The target is a phage tail assembly protein from Sphingomonadaceae, or possibly one domain of it.

Target sequence: MSKIDEIPDELVITLRKPVEHGGETYTELKLKEPTAGQLLEIDKHDGRAADVFSVSLIAGIPKGAIEKIGARDLIKGARYIASFLAEDPPTGVAS

Its binding site combines helical surface with two loops, and the binder is an antibody Fv.

Starting design: VH: QVQLQESGPGLVKPSETLSLTCTVSGGSISGYYWSWIRQPPGKGLEWIGYISKSGKTYYNPSLKSRVTISVDTSKKQFSLKLSSVTAADTAVYYCARLFRGVLGQTPAIWGQGTMVTVSS VL: QSALTQPASVSGSPGQSITISCTGTSSDVGLLEYVSWYQQHPGKAPKFMIYDVSKRPSGVSNRFSGSKSGNTASLTISGLQAEDEADYYCSSYTLSDAIAFGGGTKLTVL

This is the structural model for those sequences.
Amino acid sequence: MSKIDEIPDELVITLRKPVEHGGETYTELKLKEPTAGQLLEIDKHDGRAADVFSVSLIAGIPKGAIEKIGARDLIKGARYIASFLAEDPPTGVAS
Amino acid sequence: QVQLQESGPGLVKPSETLSLTCTVSGGSISGYYWSWIRQPPGKGLEWIGYISKSGKTYYNPSLKSRVTISVDTSKKQFSLKLSSVTAADTAVYYCARLFRGVLGQTPAIWGQGTMVTVSS
Amino acid sequence: QSALTQPASVSGSPGQSITISCTGTSSDVGLLEYVSWYQQHPGKAPKFMIYDVSKRPSGVSNRFSGSKSGNTASLTISGLQAEDEADYYCSSYTLSDAIAFGGGTKLTVL
């Protein structure tokens, strides 16, 4: 079984601490496999900003709300999304 | 098969700028992160910095004021400039391509390294 | 002092297993799955051995395995061989988008 086939079609993360933003209360992240178009948009960002952007885009939650969630929840969500981008590692350097 | 090769002067005078180039062959320079790492003789590895695929630079805070990393996509090269060098900057300098597993960036493909000695 | 703490040296006999520890903080090891390990023989560049805590690049022996518990990552080498004698470095990609290295561990096989 390939590693991509092992990735769940959806990941639901219950936020360890709910966040408030724009009059809304957010209690969870619902993440699905990104579309190719979404991956192209995510690829325009680097570093931790890419993590915040990707979770915001895929969960459909405003960036300002995602900026308030705990680091553990952000990283778990970003890791799920990034698993669809994972490359095969290079072999060890010859010699 | 991607290969990286460091080049530049092996001897640099104190207070001058150390300047190194890494030439990438057998692969693309675009779409990857590129890093410099150094190792003083008999000591451990020290991350200097990297440049992202979008051209954003990230530097070790202890070196940040003296470091510039840049990329030349047309020449398939990226470079290191380290200003105001002292004997403490004597080291083997490695260039590396970073690898993105699930998340994050880690040096995966390394050059052979080039020794740079800072001496008057 | 390096950002990640490793023992200065470890030793083992051929055929035994040994473990090298790499201790950091929640922001570089504990919360993240971005720990990697490198093997370096004298005069050579580091060789990429483990990534994402426990994954092996193609061509790396399954005698090398990685794990993490809390703020400590570990490299285990089973069935020790003379060629395993080398320096070993852990590395992490941190919450601040930096790369940290451990101070290195000299493995002696005897």

Binder residues carry H: for the heavy chain or L: for the light, and are numbered sequentially along each chain, not by an antibody scheme. Target residues have no prefix. The site includes D46 and G47 in a short loop flanked by D43 and R48, a helical face from R72 to A82, and a loop containing E87, D88, P89 and P90.

Every structure here, and every gain, loss or neutral effect, is computed rather than measured. Each trial mutates the parent, the best design so far.

## Trial 1

H:Y33 hydrogen-bonds to D46, while H:R100 grazes A82, L85 and E87. Does changing Y to H at position H:33 and R to Y at position H:100 impair binding?

Prediction: No, binding is left about intact, and the parent stays. H:H33 only brushes D46, and H:Y100 brushes A86 and E87. New packing of L:Y93 against R48 may offset the lost hydrogen bond.

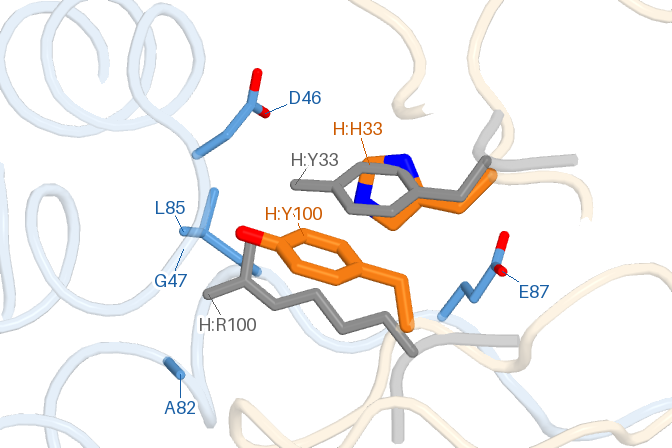
Y to H at H:33 and R to Y at H:100 near D46, A82 and E87, with old side chains gray, new ones orange and target residues blue. The close-ups each come from a single predicted structure, whose polar contacts are dashed; a bond that most other predictions lack is treated as absent in the text.

## Trial 2

L:E33 lies against R79 in a salt bridge, and the L:T94 backbone hydrogen-bonds to R48. Does changing E to V at position L:33 and T to I at position L:94 reduce affinity?

Prediction: Yes, affinity seems to decrease. No reliable pose emerges. Valine cannot pair with arginine's charge, a plausible cost, though either mutation could be responsible.

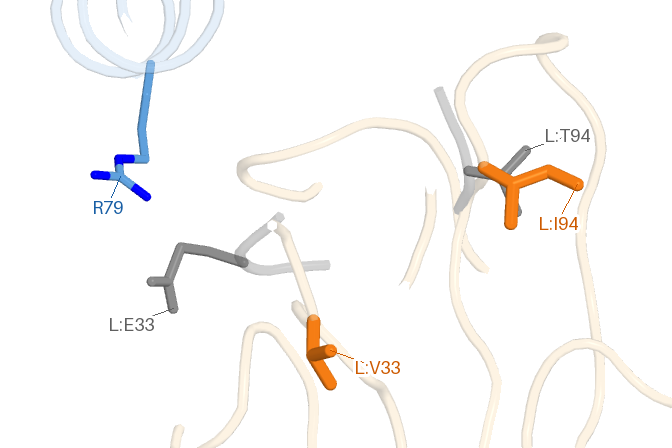
E to V at L:33 and T to I at L:94, overlaid on the parent's pose, with R79.

## Trial 3

H:F99 rests along E87 to P90, while L:L95 touches I75 and bonds to R48 through its backbone. Could F to R at position H:99 and L to D at position L:95 cost the binder some grip?

Prediction: No, the grip stays much as before, and the parent is kept. H:R99 finds no lasting contact, and L:D95 only skims R48. The pose shifts, losing the H:K53 salt bridge to D43 and H:A108 packing on P90. New bonds from H:Y33 and H:K53 to the G47 and H45 backbones may compensate.

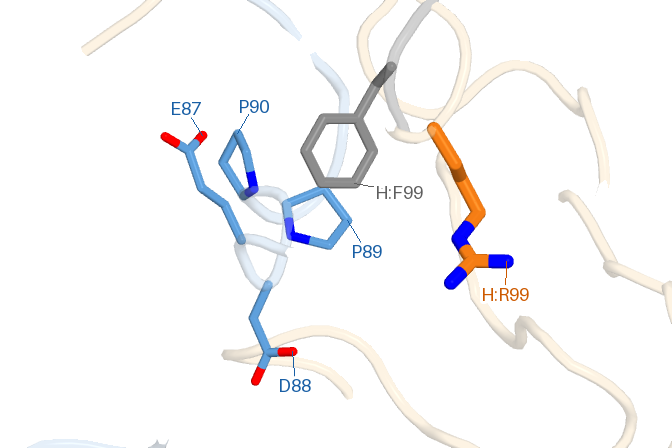
F to R at H:99 beside E87 to P90.

## Trial 4

H:S52 hydrogen-bonds to D46, and L:P57 sits against P89. What's the verdict on S to T at position H:52 with P to R at position L:57?

Prediction: Unfavourable, with weaker binding. The pose is uncertain. Threonine keeps a hydroxyl but adds bulk, and charged arginine may suit a nonpolar proline ring poorly.

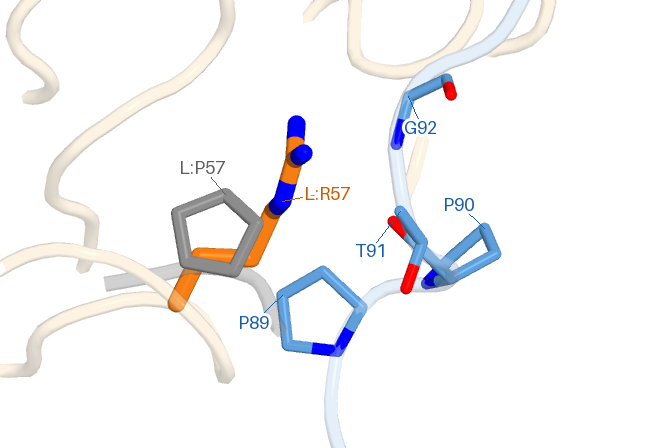
P to R at L:57 beside P89 to G92.

## Trial 5

H:Y33 bonds to D46, and H:V102 in CDR-H3 leans on R79. Should we worry that Y to D at position H:33 and V to L at position H:102 might wreck binding?

Prediction: No, they should enhance it, and this becomes the parent. H:L102 reaches A82 and S83 as well as R79, and L:Y93 gains packing against R48. The longer leucine covers more helix, which probably outweighs placing H:D33 near the like charge of D46.

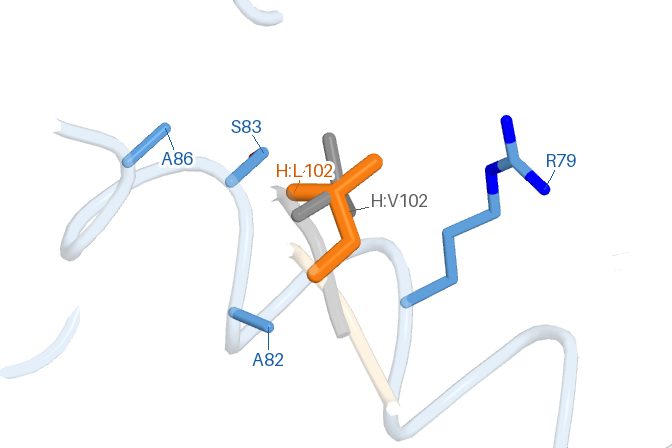
V to L at H:102 with R79, A82 and S83.

## Trial 6

In CDR-H2, H:S52 and H:S54 both hydrogen-bond to D46. How does predicted affinity change with S to N at position H:52 and S to A at position H:54?

Prediction: It falls sharply, and the complex cannot be modelled with confidence. Alanine lacks a hydroxyl and asparagine holds its donor farther out, so the fit around the carboxylate probably suffers.

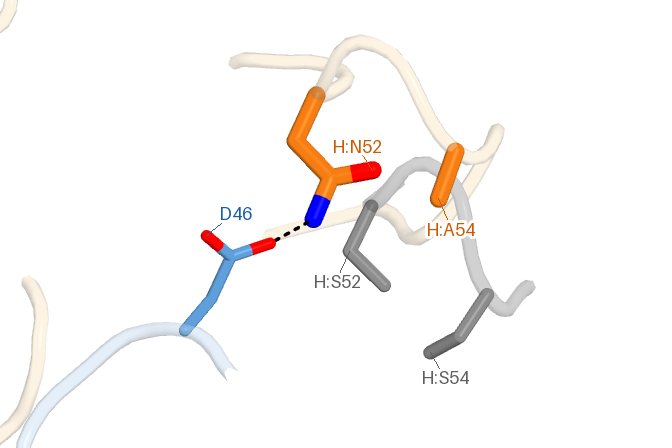
S to N at H:52 and S to A at H:54 around D46.

## Trial 7

H:L103 covers I75, A78 and R79 and makes a backbone bond to R48, which L:Y93 lies against. Does changing L to E at position H:103 and Y to S at position L:93 impair binding?

Prediction: Yes, binding is severely impaired, with no dependable pose. Likely costs are a charge pressed onto a largely nonpolar patch and the loss of an aromatic ring beside arginine.

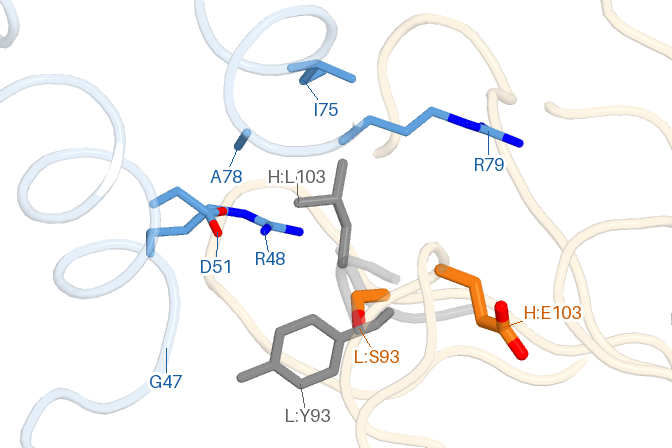
L to E at H:103 and Y to S at L:93, overlaid on the parent's pose, with R48, I75, A78 and R79.

## Trial 8

L:P57 touches P89, while L:D97 fits against G47 and R48 and bonds to the R48 backbone. Does changing P to F at position L:57 and D to Q at position L:97 reduce affinity?

Prediction: Yes, affinity seems to decrease greatly. Both replacements are larger and may crowd the target, but there is no trustworthy pose to check.

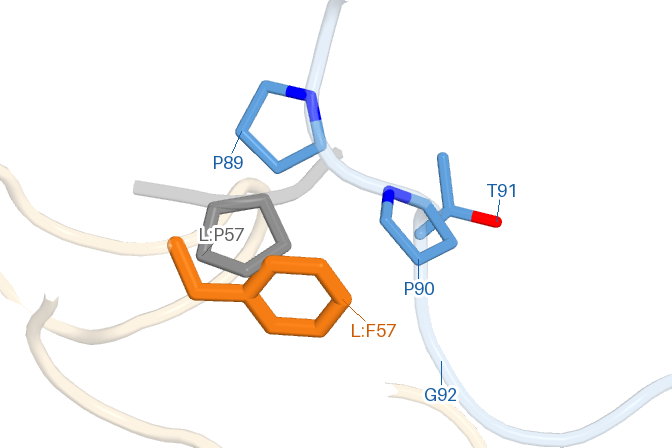
P to F at L:57 beside P89 to G92.

## Trial 9

H:F99 contacts D88 and P89, and framework residue L:Y51 also meets P89. Could F to Y at position H:99 and Y to M at position L:51 cost some grip?

Prediction: Yes, the grip loosens, and the binder's placement is unclear. Aromatic rings stack well on proline, so removing one ring and adding a hydroxyl to the other may spoil the seat for P89.

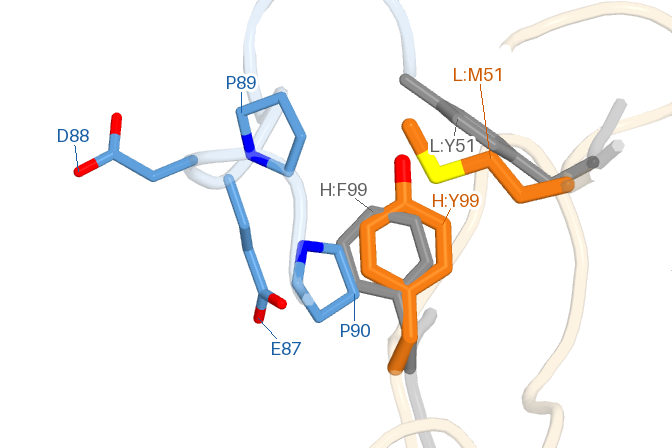
F to Y at H:99 and Y to M at L:51 beside E87 to P90.

## Trial 10

H:S52 nestles against D46 and bonds to it, while L:S58 scarcely reaches T91. What's the verdict on S to N at position H:52 with S to A at position L:58?

Prediction: Strongly unfavourable, with much weaker binding and no settled pose. Asparagine at H:52 also accompanies the large loss in trial 6, making it the likelier cause, though it is not tested alone.

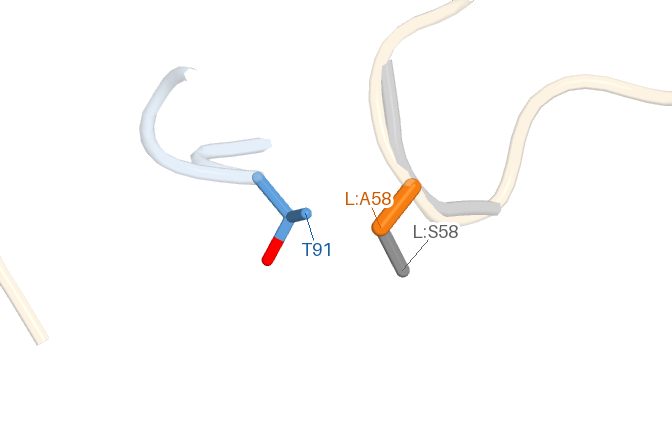
S to A at L:58, overlaid on the parent's pose, near T91.

## Trial 11

Neither H:Q105 in CDR-H3 nor L:A98 in CDR-L3 touches the target consistently. Should we worry that Q to Y at position H:105 and A to Q at position L:98 might wreck binding?

Prediction: No, they should enhance it, and both are carried forward. H:Y105 lies on G47 and hydrogen-bonds to its backbone, while L:Q98 finds no regular partner. Tyrosine probably supplies the gain, since glycine leaves its backbone open to a ring's close approach.

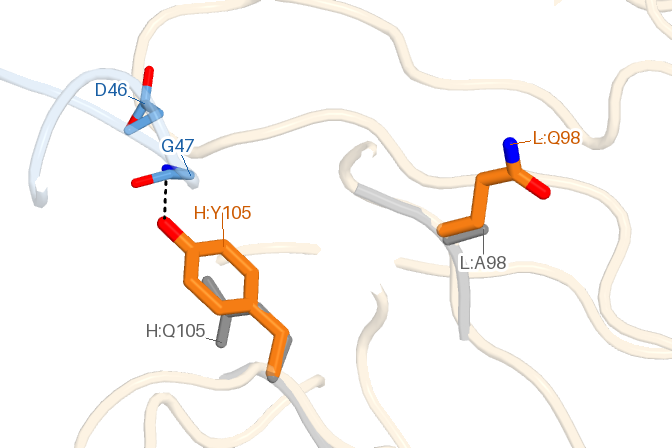
Q to Y at H:105 and A to Q at L:98, with D46 and G47.

## Trial 12

H:Y105 engages G47, and L:D97 engages G47 and R48. How does predicted affinity change with Y to I at position H:105 and D to N at position L:97?

Prediction: It falls. H:I105 loses steady contact, while L:N97 keeps G47 and the backbone bond but no longer packs against R48. Losing tyrosine's ring and hydroxyl is probably the larger cost.

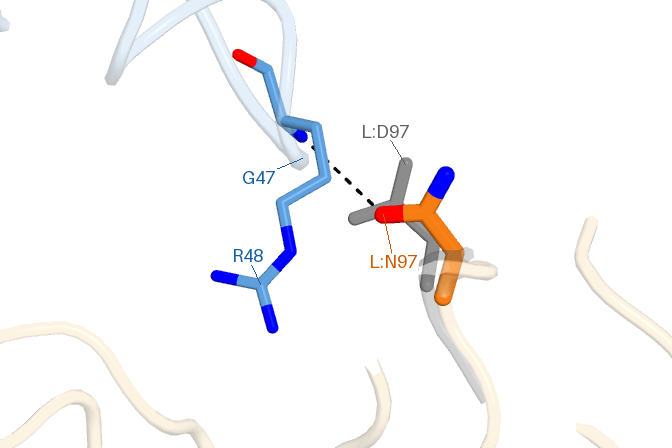
D to N at L:97 beside G47 and R48.

## Trial 13

H:F99 lines E87 to P90, and L:D97 holds G47 and R48. Does changing F to R at position H:99 and D to N at position L:97 impair binding?

Prediction: Yes, severely. H:R99 trades broad packing for a salt bridge to E87, which now lies near the like charge of L:D52. L:N97 keeps only its bond to the R48 backbone, L:Y34 loses R48, and L:P57 loses P89. The salt bridge seems a poor exchange, although the same arginine is tolerated in trial 3, with another parent and a shifted pose.

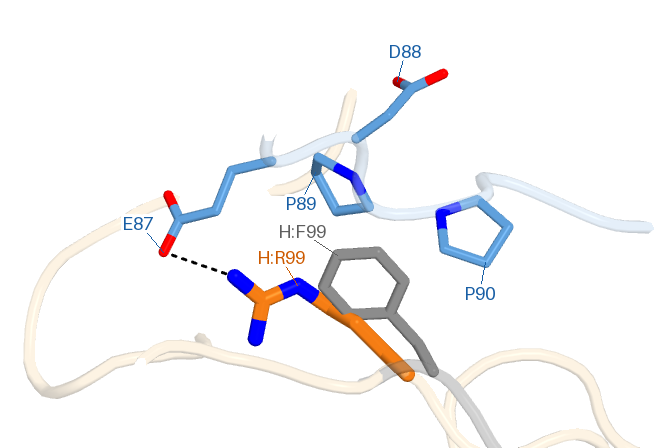
F to R at H:99 with E87 to P90.

## Trial 14

H:F99 again starts against E87 to P90, and L:L95 against I75. Does changing F to L at position H:99 and L to I at position L:95 reduce affinity?

Prediction: Yes, affinity seems to decrease. H:L99 reaches only P89 and P90, suggesting that leucine is too small to span the loop. L:I95 swaps I75 for a backbone bond to R48. Elsewhere, L:K55 nears the like-charged K3, and L:Y34 and L:P57 lose their contacts, so the cost may be shared.

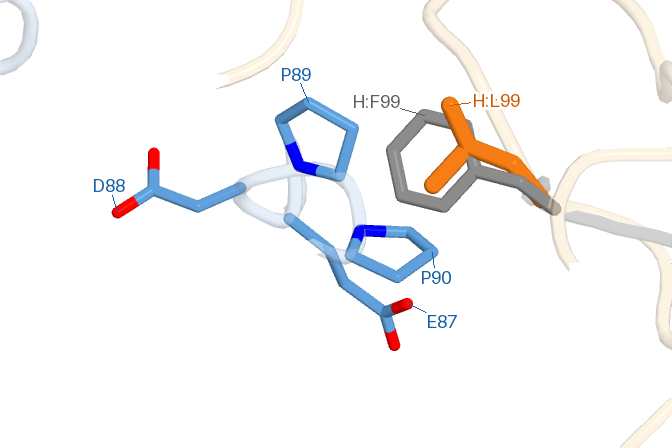
F to L at H:99 beside E87 to P90.

## Trial 15

H:R97 just brushes P90, while L:Y93 lies against R48 and makes a backbone bond to it. Could R to G at position H:97 and Y to M at position L:93 cost some grip?

Prediction: Yes, the grip loosens greatly, leaving no credible pose. Glycine may slacken the base of CDR-H3, and, as in trial 7, R48 loses an aromatic neighbour.

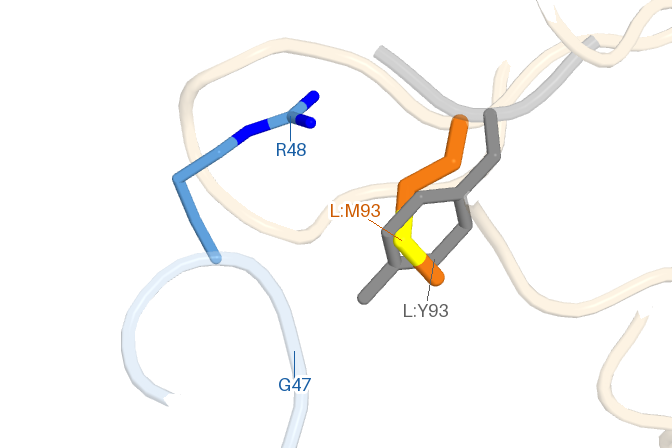
Y to M at L:93 beside G47 and R48.

## Trial 16

H:S52 touches and bonds to D46, and L:P57 meets P89. What's the verdict on S to T at position H:52 with P to T at position L:57?

Prediction: Unfavourable, with weaker binding. Both threonines keep the old contacts, so the cause may be indirect: H:R100 moves its salt bridge from D46 to D51, and L:Y34 lets go of R48.

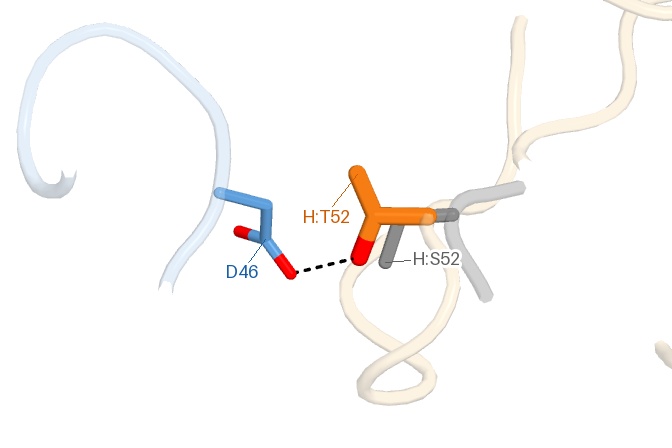
S to T at H:52 beside D46.

## Trial 17

H:G101 in CDR-H3 has no regular target contact, and L:P57 rests on P89. Should we worry that G to R at position H:101 and P to S at position L:57 might wreck binding?

Prediction: No, they should enhance it, and this becomes the parent. Neither new residue holds the target steadily, and L:Y34 loses R48. However, H:V2 pairs backbones with V93, H:R97 settles on P90, and H:R100 bonds to the D43 backbone. Replacing glycine and proline alters backbone freedom, which may let other residues seat better.

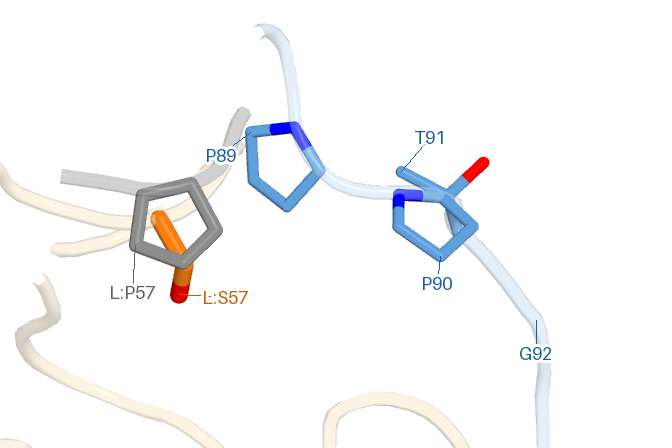
P to S at L:57 beside P89 to G92.

## Trial 18

H:A108 touches P90, while L:D97 contacts G47 and R48 and bonds to the latter's backbone. How does predicted affinity change with A to F at position H:108 and D to Y at position L:97?

Prediction: It falls steeply, with no well-defined pose. Large rings probably overfill one or both spaces where short side chains already reach the target.

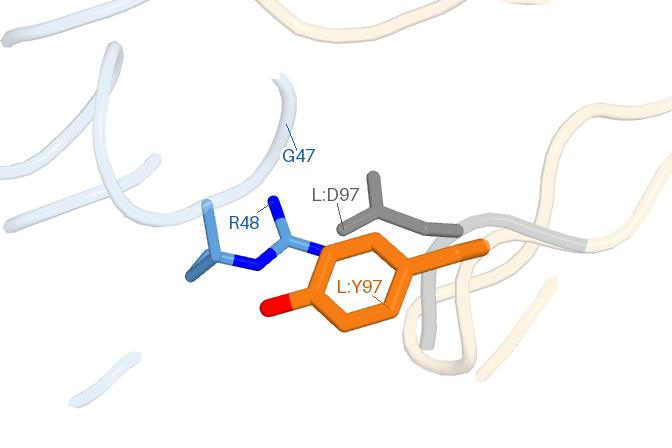
D to Y at L:97 beside G47 and R48.

## What the target wants

The best design comes from trial 17 and carries H:D33, H:R101, H:L102, H:Y105, L:S57 and L:Q98. It is predicted to bind far better than the start, with moderate confidence in its modelled interface.

Final design: VH: QVQLQESGPGLVKPSETLSLTCTVSGGSISGYDWSWIRQPPGKGLEWIGYISKSGKTYYNPSLKSRVTISVDTSKKQFSLKLSSVTAADTAVYYCARLFRRLLGYTPAIWGQGTMVTVSS VL: QSALTQPASVSGSPGQSITISCTGTSSDVGLLEYVSWYQQHPGKAPKFMIYDVSKRSSGVSNRFSGSKSGNTASLTISGLQAEDEADYYCSSYTLSDQIAFGGGTKLTVL

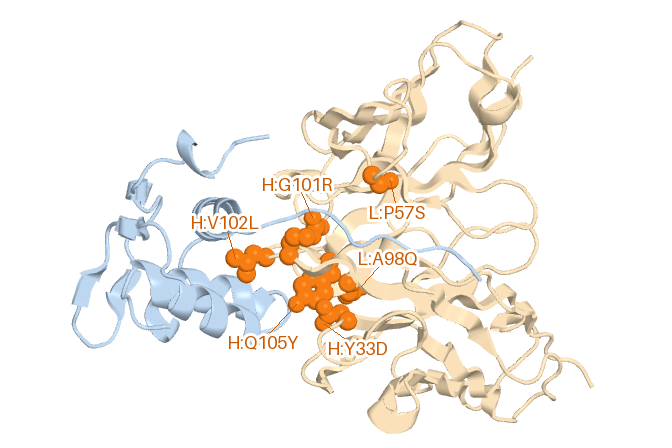
The final complex, with the target pale blue, the binder pale orange and side chains that differ from the start as orange spheres.

Because the mutations come in pairs, single-position preferences are inferences. On the helices, the predictions favor leucines at H:102 and H:103, which finally cover a patch including I42, A50, I75, A78, I81 and A82.

Around D46 they favor small hydroxyl donors at H:52 and H:54, with positive H:K53 and H:R100 pairing with the nearby acids. At G47 and R48 they favor tyrosines at H:105 and L:93 and a compact aspartate at L:97. Along the loop containing P89 and P90, they favor aromatic H:F99 and L:Y51 beside small H:A108.

They disfavor enlarging H:52, putting a charge at H:103, removing the interface's aromatic rings, and adding bulk at L:57, L:97 or H:108. The predicted gains come with changes around this core that leave its main side chains in place.